The target is a CobQ/CobB/MinD/ParA nucleotide binding domain-containing protein.

Target sequence: MIYLIAGRKGGSGKSTVTMNLGVALAHDKQDVIIVDADKQSSSSTWVLERSRYQKDLPKIHCVAKYDDISDSLEDLDSRYGCVLVDPAGRDSEEMRSAMTVAHVLIVPLRPSQLDLDTVPELMKIIKDSKRINPRLKVLSVLSICPTNPIINEISDAKEYLSEFPEINLLDSIICDRKIYRDCVSDGLGVLESKTSSESAKKAKQEIVNFKNEVMSYGH

Starting minibinder, the first reference: MSDAFDLLNSDIPVYLPDGSQISPEQRFALTVFRIDDDGPHIPVDDDNIWHRVDRDENGDFHVQ

Structure prediction before any mutation:
């Protein structure tokens, strides 16, 4: 199953989604490979850190590949249970080629005007891609959400996104939490953290809910 | 992609330029590679350099 994570460059939570989904699937005993199609190599660095220092955890493989990756993704899909694709951005050759073969597109969005303003253009790209790849399921998850209960950004974002029928907005959200950043530096996902704080418990539940929702669309 | 899969999922020997095999620790950490038109590349040491890996006549891998 090919999962494409297409986040806005520099702040939509693409790495958090990719790494934590990969960890959740690996703990479900799936064979996981990440395709790092971002020249900044964040996924490659994280997997290498994991392999060197987290020897008792489920292995996650990673390949760095660029340009037209469509044939490579189909080959990897025949060899791995879960292929997670992490491209540089929504308008890259890697992302466009991956959309022709992906089963599931996951779009992390901040509940902010900056991210939400990108959705109309994203809809045009999705409609064009579905003409080539009609099986493509398009999911969105609100990411880097505030935890402050007096901020209505989440509900406003949900209302706005409900106007786009091509996008299946998940009920799951991923909040802005320090534990997500701390786990990245250690080659971990939040499900693997030994931290027992209330924020850690909430982060783990967010990822469990997110993985379960994604899998309900991926079959 | 066959060479990349064999690097990650087999016991095929991987030799350094000096003719020695990669260490057991390096073999265990061999979970990441890059592929371009020249073939697969791996990070060997802490230098963050991607080294091309070639297959010899016996099917063994050699780090360049």
């Amino acid at each position: 199953m090919i999962y494409l994570i297409a986040g806005r460059k520099g702040g939509s939570g693409k790495s958090t989604v990719t790494m934590n989904l990969g960890v959740a699937l690996a703990h479900d005993k799936q064979d996981v490979i990440i395709v790092d199609a971002d020249k900044q190599s964040s996924s490659s660095t994280w997997v290498l850190e994991r392999s060197r220092y987290q020897k008792d955890l489920p292995k996650i493989h990673c390949v760095a590949k660029y340009d037209d990756i469509s044939d490579s993704l189909e080959d990897l899909d025949s060899r791995y249970g879960c292929v997670l694709v992490d491209p540089a951005g929504r308008d890259s050759e890697e992302m466009r080629s991956a959309m022709t073969v992906a089963h599931v597109l996951i779009v992390p969005l901040r509940p902010s005007q900056l991210d939400l303003d990108t959705v109309p253009e994203l809809m045009k790209i999705i409609k064009d891609s579905k003409r080539i790849n009609p099986r493509l399921k398009v999911l969105s998850v609100l990411s880097i959400c505030p935890t402050n209960p007096i901020i209505n950004e989440i509900s406003d974002a949900k209302e706005y996104l409900s106007e786009f029928p091509e996008i299946n907005l998940l009920d799951s959200i991923i909040c802005d939490r320090k534990i997500y950043r701390d786990c990245v530096s250690d080659g971990l996902g939040v499900l693997e953290s030994k931290t027992s704080s209330e924020s850690a418990k909430k982060a783990k539940q967010e990822i469990v809910n997110f993985k379960n929702e994604v899998m309900s669309y991926g079959h | 992609m066959s060479d990349a899969f064999d690097l990650l999922n087999s016991d095929i020997p991987v030799y350094l330029p000096d003719g020695s095999q990669i260490s057991p620790e390096q073999r265990f950490a061999l979970t990441v590679f890059r592929i371009d038109d020249d073939g697969p590349h791996i990070p060997v040491d802490d230098d963050n350099i991607w080294h091309r890996v070639d297959r010899d006549e016996n099917g063994d891998f050699h780090v360049q």

Every structure and outcome here is a computed prediction, not an experimental measurement.

## Mutant 1

Problem: What does p.Met1Ser/p.Phe28Ile/p.Ala29Arg do to the strength of the complex?

Solution: It is predicted to weaken it greatly. In the reference, binder Met1 rests against target Ser72, Asp75 and Leu76, binder Phe28 against target Lys55 and Lys59, and binder Ala29 against target Ser51. The mutant cannot be placed reliably, so no single change takes the blame.

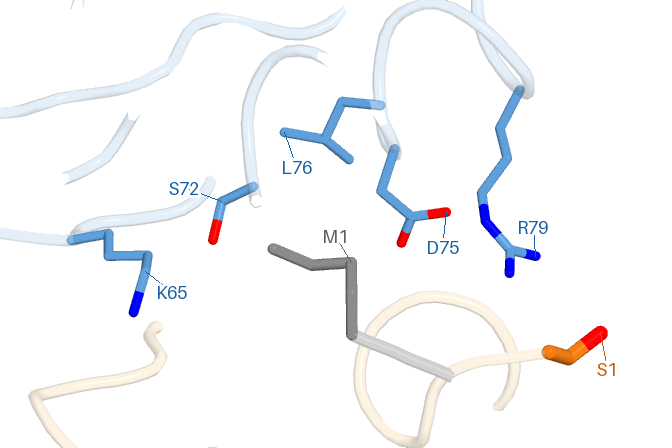
Binder p.Met1Ser, overlaid on the reference pose, with the old side chain gray, the new one orange, and target residues including Ser72, Asp75 and Leu76 blue. These views use one predicted model apiece and draw its polar contacts as dashes; the text goes by what most predictions agree on, which may be fewer bonds.

## Mutant 2

Problem: Is p.Phe28Trp/p.Val32Phe a gain or a loss for binding?

Solution: A large predicted loss, with no dependable binding mode. Val32, on the binder's strand, nestles among target Ser44, Val47, Leu48 and Cys62. A phenyl ring may not fit there, though the larger binder Trp28 could also contribute.

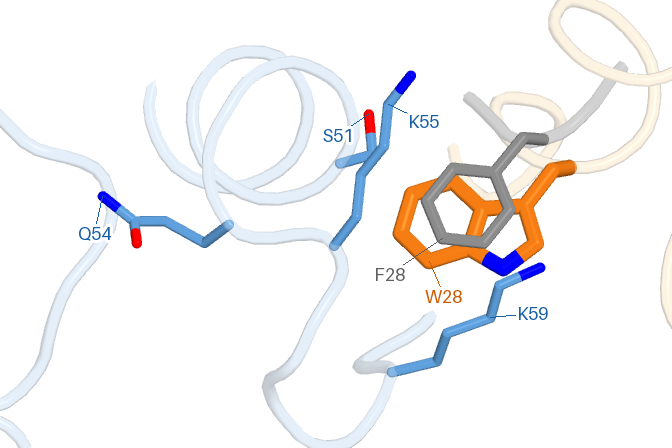
Binder p.Phe28Trp with target Ser51, Gln54, Lys55 and Lys59.

## Mutant 3

Problem: Does p.Asn9Phe/p.Val32Trp give better affinity than the reference has?

Solution: No, far poorer predicted affinity, and the binder's placement is uncertain. Phenylalanine cannot reproduce the hydrogen bond from binder Asn9 to target Tyr80, and tryptophan plausibly overfills the space around binder position 32.

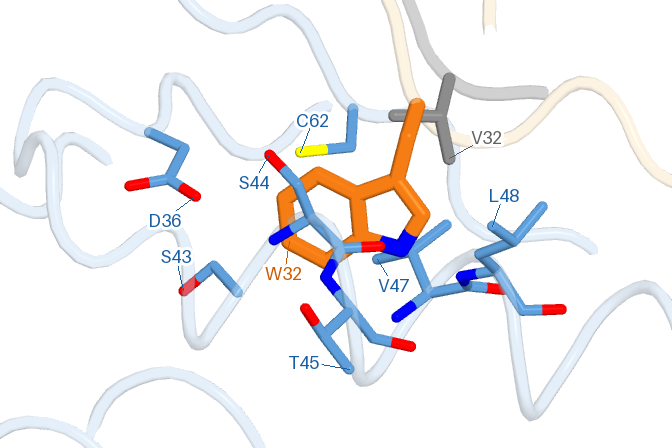
Binder p.Val32Trp, overlaid on the reference pose, with target Ser44, Val47, Leu48 and Cys62.

## Mutant 4

Problem: Suppose p.Phe33Val is introduced. What happens to binding?

Solution: Predicted binding increases greatly, and this mutant becomes the reference. Binder residue 33 keeps its backbone hydrogen bonds with target Cys62 and Ala64 but stops touching target Val63. Binder Ile35 gains contact with target Lys65, while binder Phe28 leaves target Lys55. These shifts hardly explain so large a gain; perhaps β-branched valine steadies the paired strand.

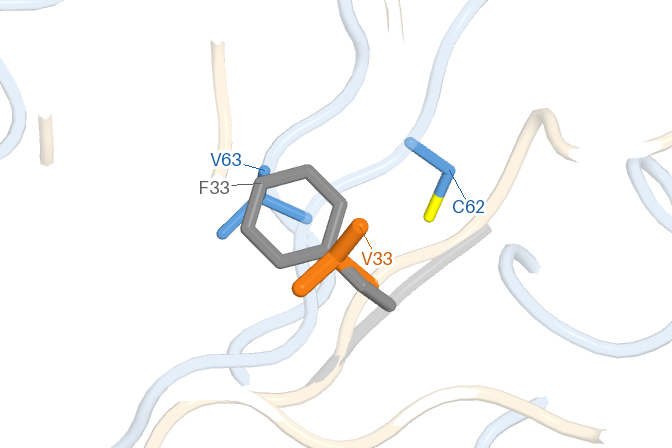
Binder p.Phe33Val with target Cys62 and Val63.

## Mutant 5

Problem: What does p.Asn9Phe/p.Asn48Glu do to the strength of the complex?

Solution: It is predicted to weaken it. In the binder's first helix, residue 9 trades its hydrogen bond to target Tyr80 for packing against that tyrosine and target His61. Binder loop residue 48 loses its faint contact with target Leu48 and Arg52. Binder Met1 reaches target Val63, but binder Ala29 loses a backbone hydrogen bond to target Ser51. The added packing may not repay the lost polar contacts.

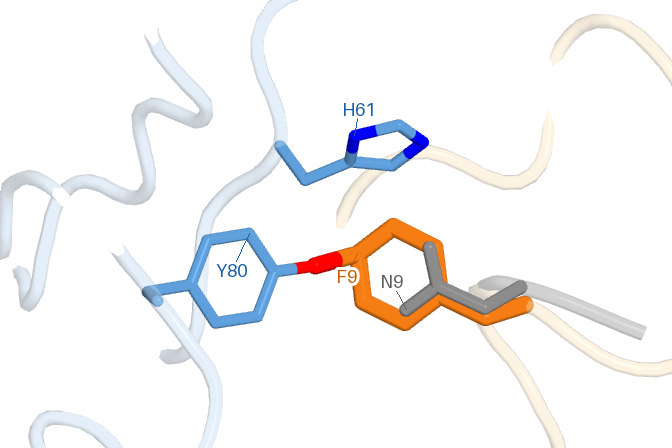
Binder p.Asn9Phe with target His61 and Tyr80.

## Mutant 6

Problem: Is p.Leu8Asp/p.Thr31Gln/p.Val32Tyr a gain or a loss for binding?

Solution: A large predicted loss, without a trustworthy pose. Aspartate puts a charge where binder Leu8 meets target His61, and glutamine may disrupt the hydrogen bond from binder Thr31 to target Ser51. An aromatic at binder position 32 is again suspect, but is not tested alone.

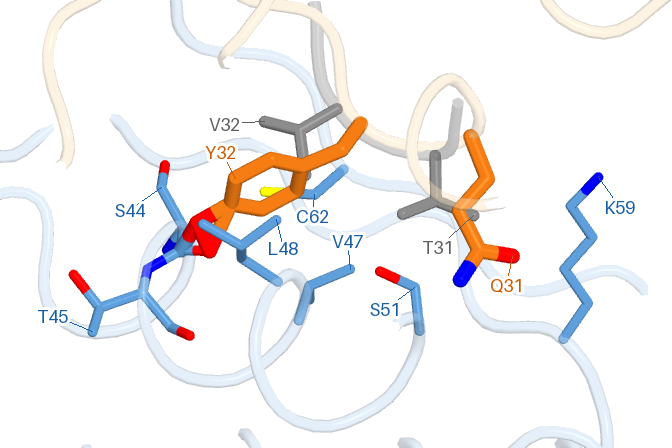
Binder p.Thr31Gln/p.Val32Tyr with target Val47, Leu48, Ser51 and Cys62.

## Mutant 7

Problem: Does p.Met1Ala give better affinity than the reference has?

Solution: No, about equal predicted affinity, so the reference stands. At the binder's N-terminus, alanine still touches target Asp75 but no longer reaches Ser72 or Leu76, suggesting those contacts add little.

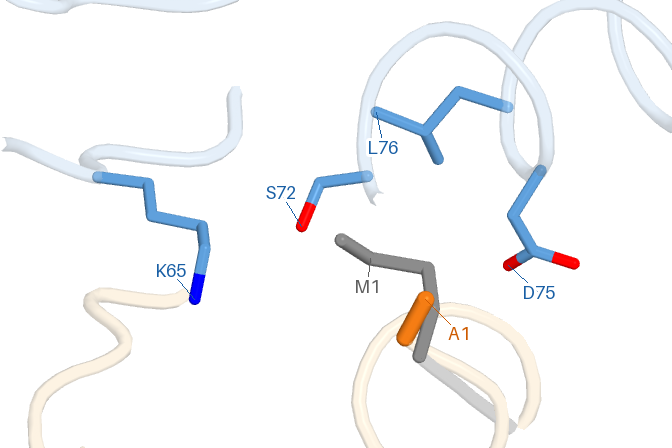
Binder p.Met1Ala with target Ser72, Asp75 and Leu76.

## Mutant 8

Problem: Suppose p.Phe5Tyr/p.Ala29Gln is introduced. What happens to binding?

Solution: Predicted binding increases, and both changes enter the reference. Binder Tyr5 lies against target Arg79 and Tyr80, just as phenylalanine does. Gln29, in the binder's second helix, keeps the backbone hydrogen bond to target Ser51 and adds packing against Ser51 and Arg52. That longer reach may explain the gain, though neither change is isolated here.

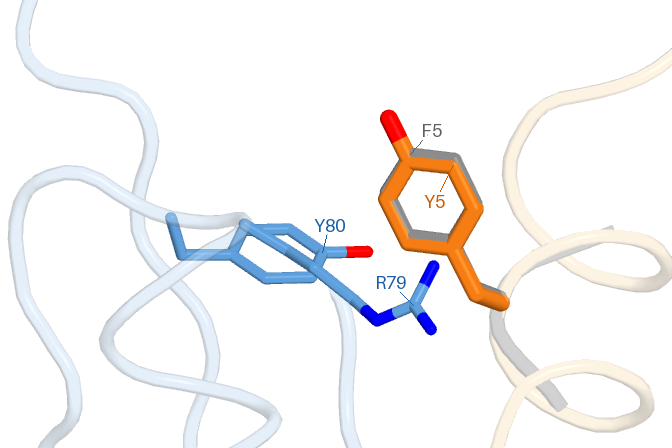
Binder p.Phe5Tyr with target Arg79 and Tyr80.

## Mutant 9

Problem: What does p.Phe28Glu/p.Gln29Ala/p.Trp50Phe do to the strength of the complex?

Solution: It is predicted to strengthen it, and all three changes carry forward. Binder Glu28 replaces packing against target Lys59 with a salt bridge, keeping its backbone hydrogen bond. Binder Ala29 gives up glutamine's packing, and binder Val32 loses touch with target Ser44. In the binder's loop, Phe50 grazes target Leu48, and Asn48 gains a hydrogen bond to target Arg52. Charge pairing is a plausible cause, but the loop may contribute too.

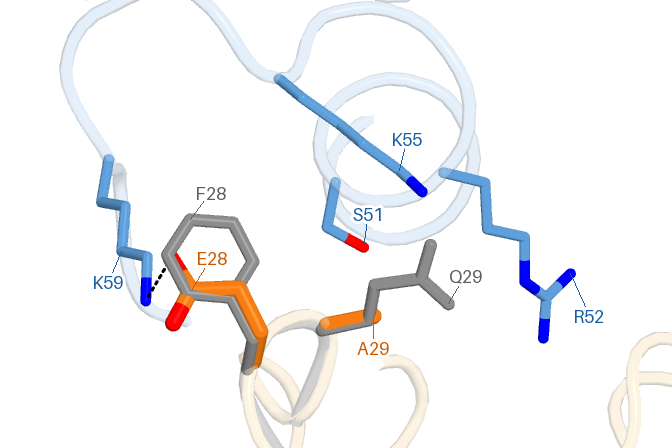
Binder p.Phe28Glu/p.Gln29Ala with target Ser51, Arg52, Lys55 and Lys59.

## Mutant 10

Problem: Is p.Tyr5His/p.Ile35Pro a gain or a loss for binding?

Solution: A large predicted loss. Binder Pro35 lacks an amide hydrogen and loses the backbone pairing with target Ala64, while binder His5 keeps target Arg79 but loses Tyr80. Either could be costly. A backbone hydrogen bond from the proline to target Lys65, and new packing of binder Ala29 against target Ser51, apparently fail to compensate.

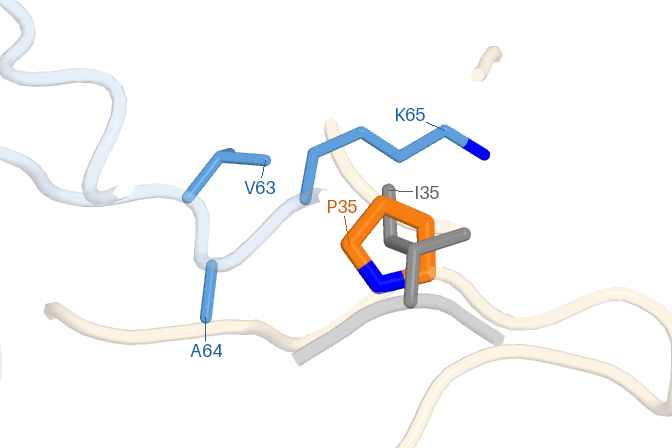
Binder p.Ile35Pro with target Val63, Ala64 and Lys65.

## Mutant 11

Problem: Does p.Tyr5Phe/p.Ile35Leu give better affinity than the reference has?

Solution: No, about equal predicted affinity, and neither change is kept. Binder Phe5 still covers target Arg79 and Tyr80. Binder Leu35, similar to isoleucine in size and hydrophobicity, preserves both the packing against target Val63 and Lys65 and the pairing with Ala64.

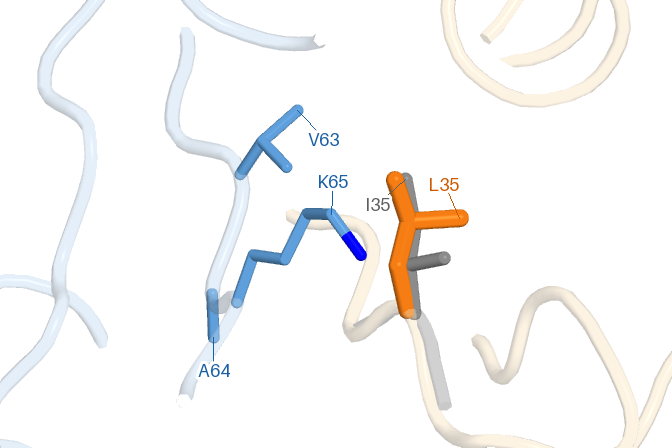
Binder p.Ile35Leu with target Val63, Ala64 and Lys65.

## Mutant 12

Problem: Suppose p.Arg34Met/p.Asn48Tyr is introduced. What happens to binding?

Solution: Predicted binding stays put, as does the reference. Binder Met34 touches target Ala64, as arginine does. Binder Tyr48 spreads over target Leu48, Glu49 and Arg52, hydrogen-bonding to Glu49 instead of Arg52, in what seems an even trade.

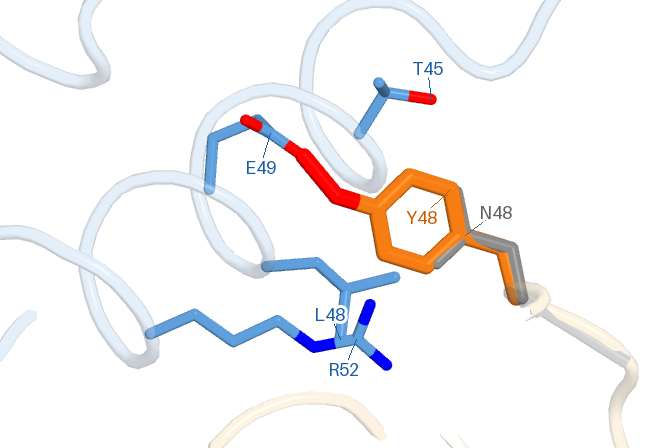
Binder p.Asn48Tyr with target Leu48, Glu49 and Arg52.

## Mutant 13

Problem: What does p.Tyr5Phe alone do to the strength of the complex?

Solution: Nothing notable is predicted, and tyrosine stays. Either ring contacts target Arg79 and Tyr80, so the hydroxyl looks dispensable. This hints that binder Gln29 drives the gain in mutant 8, although the surrounding sequence differs.

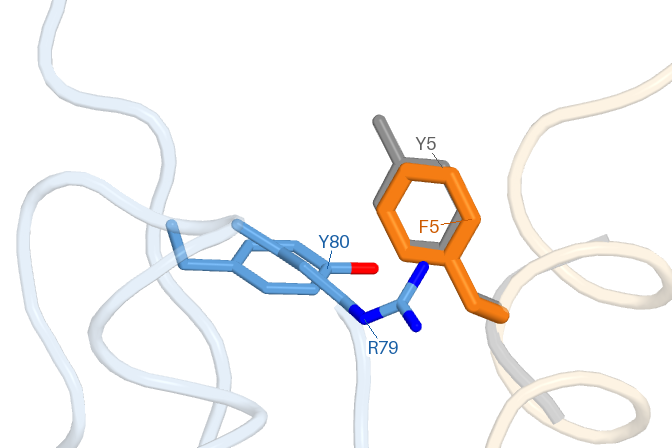
Binder p.Tyr5Phe with target Arg79 and Tyr80.

## Mutant 14

Problem: Is p.Arg34Met alone a gain or a loss for binding?

Solution: Neither; the prediction is a wash, and arginine stays. Both side chains lean on target Ala64, which suggests this strand position needs no positive charge.

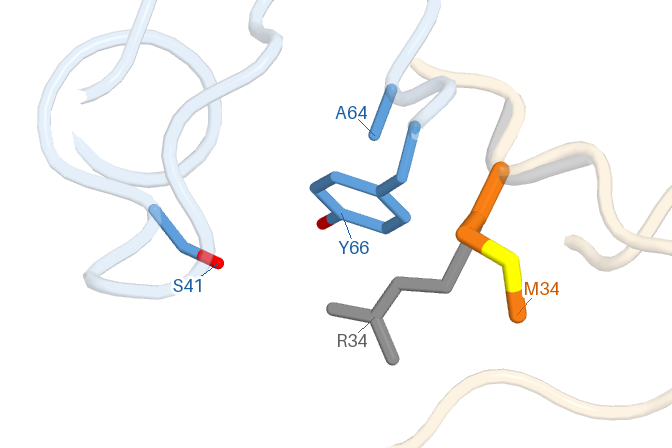
Binder p.Arg34Met with target Ser41, Ala64 and Tyr66.

## Mutant 15

Problem: Does p.Thr31Ser/p.Ile35Leu give better affinity than the reference has?

Solution: No, about equal predicted affinity, leaving the reference unchanged. Binder Ser31 loses the hydrogen bond to target Ser51 and the packing against Ser51 and His61, yet still pairs with the backbone of target Cys62. Binder Leu35 keeps isoleucine's contacts. The backbone pairing seems to matter more than threonine's side chain.

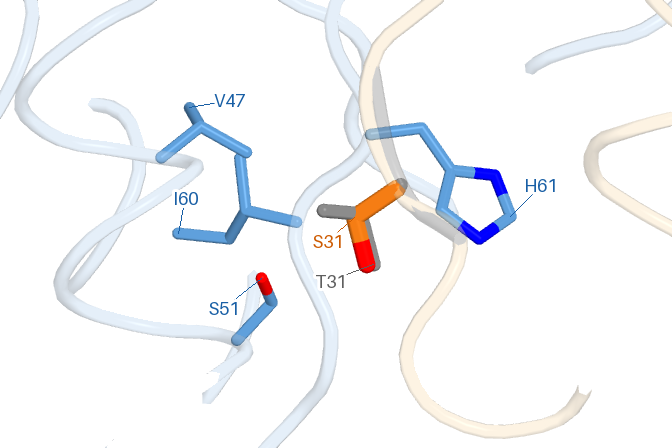
Binder p.Thr31Ser with target Val47, Ser51, Ile60 and His61.

## Mutant 16

Problem: Suppose p.Ser2Val/p.Ala4Leu/p.Asn9Asp is introduced. What happens to binding?

Solution: Predicted binding stays put, and no change is adopted. Binder Val2 makes no lasting contact, binder Leu4 settles against target Val63, and binder Asp9 swaps the hydrogen bond to target Tyr80 for a salt bridge with Arg79. Binder Tyr5 adds hydrogen bonding to target Asp75 and contact with Leu76. These gains may be offset as binder Ala29 loses its hydrogen bond to target Ser51 and binder Ile35 leaves target Lys65.

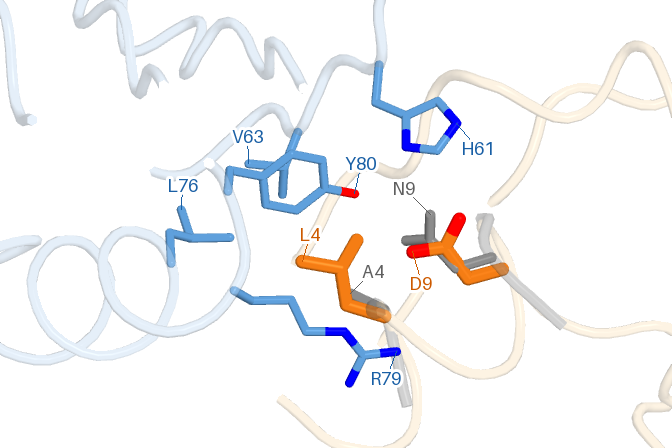
Binder p.Ala4Leu/p.Asn9Asp with target Val63, Arg79 and Tyr80.

## What the predictions favor

The best design overall is mutant 9. It differs from the start by p.Phe5Tyr/p.Phe28Glu/p.Phe33Val/p.Trp50Phe and is predicted to bind far better, with a confidently modelled interface.

Its sequence: MSDAYDLLNSDIPVYLPDGSQISPEQREALTVVRIDDDGPHIPVDDDNIFHRVDRDENGDFHVQ

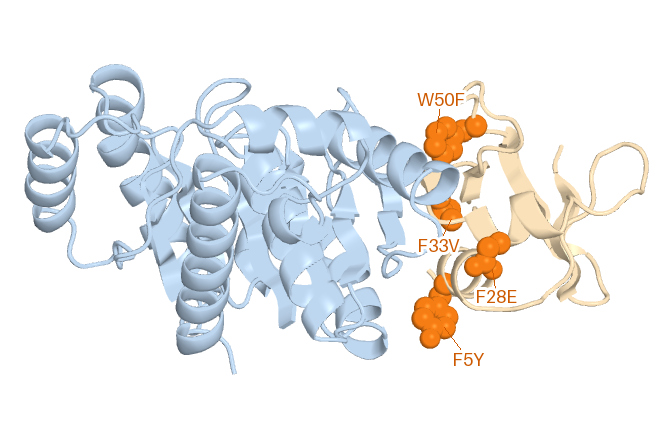
The whole final complex, with the target pale blue, the binder pale orange, and side chains that differ from the start as orange spheres.

The predictions favor a binder whose backbone at positions 31, 33 and 35 pairs with target Cys62 and Ala64. Valine is much preferred to phenylalanine at binder position 33, the only gain traced to a single change. Along the same stretch, threonine or serine suits 31, compact valine suits 32, arginine or methionine suits 34, and isoleucine or leucine suits 35.

Around this strand, the favored binder offers phenylalanine or tyrosine at 5 for target Arg79 and Tyr80, leucine at 8 for target His61, a small polar residue at 9, and glutamate at 28 for target Lys59. Aromatics at binder position 32, proline at 35 and phenylalanine at 9 look best avoided, though each appears only alongside other changes.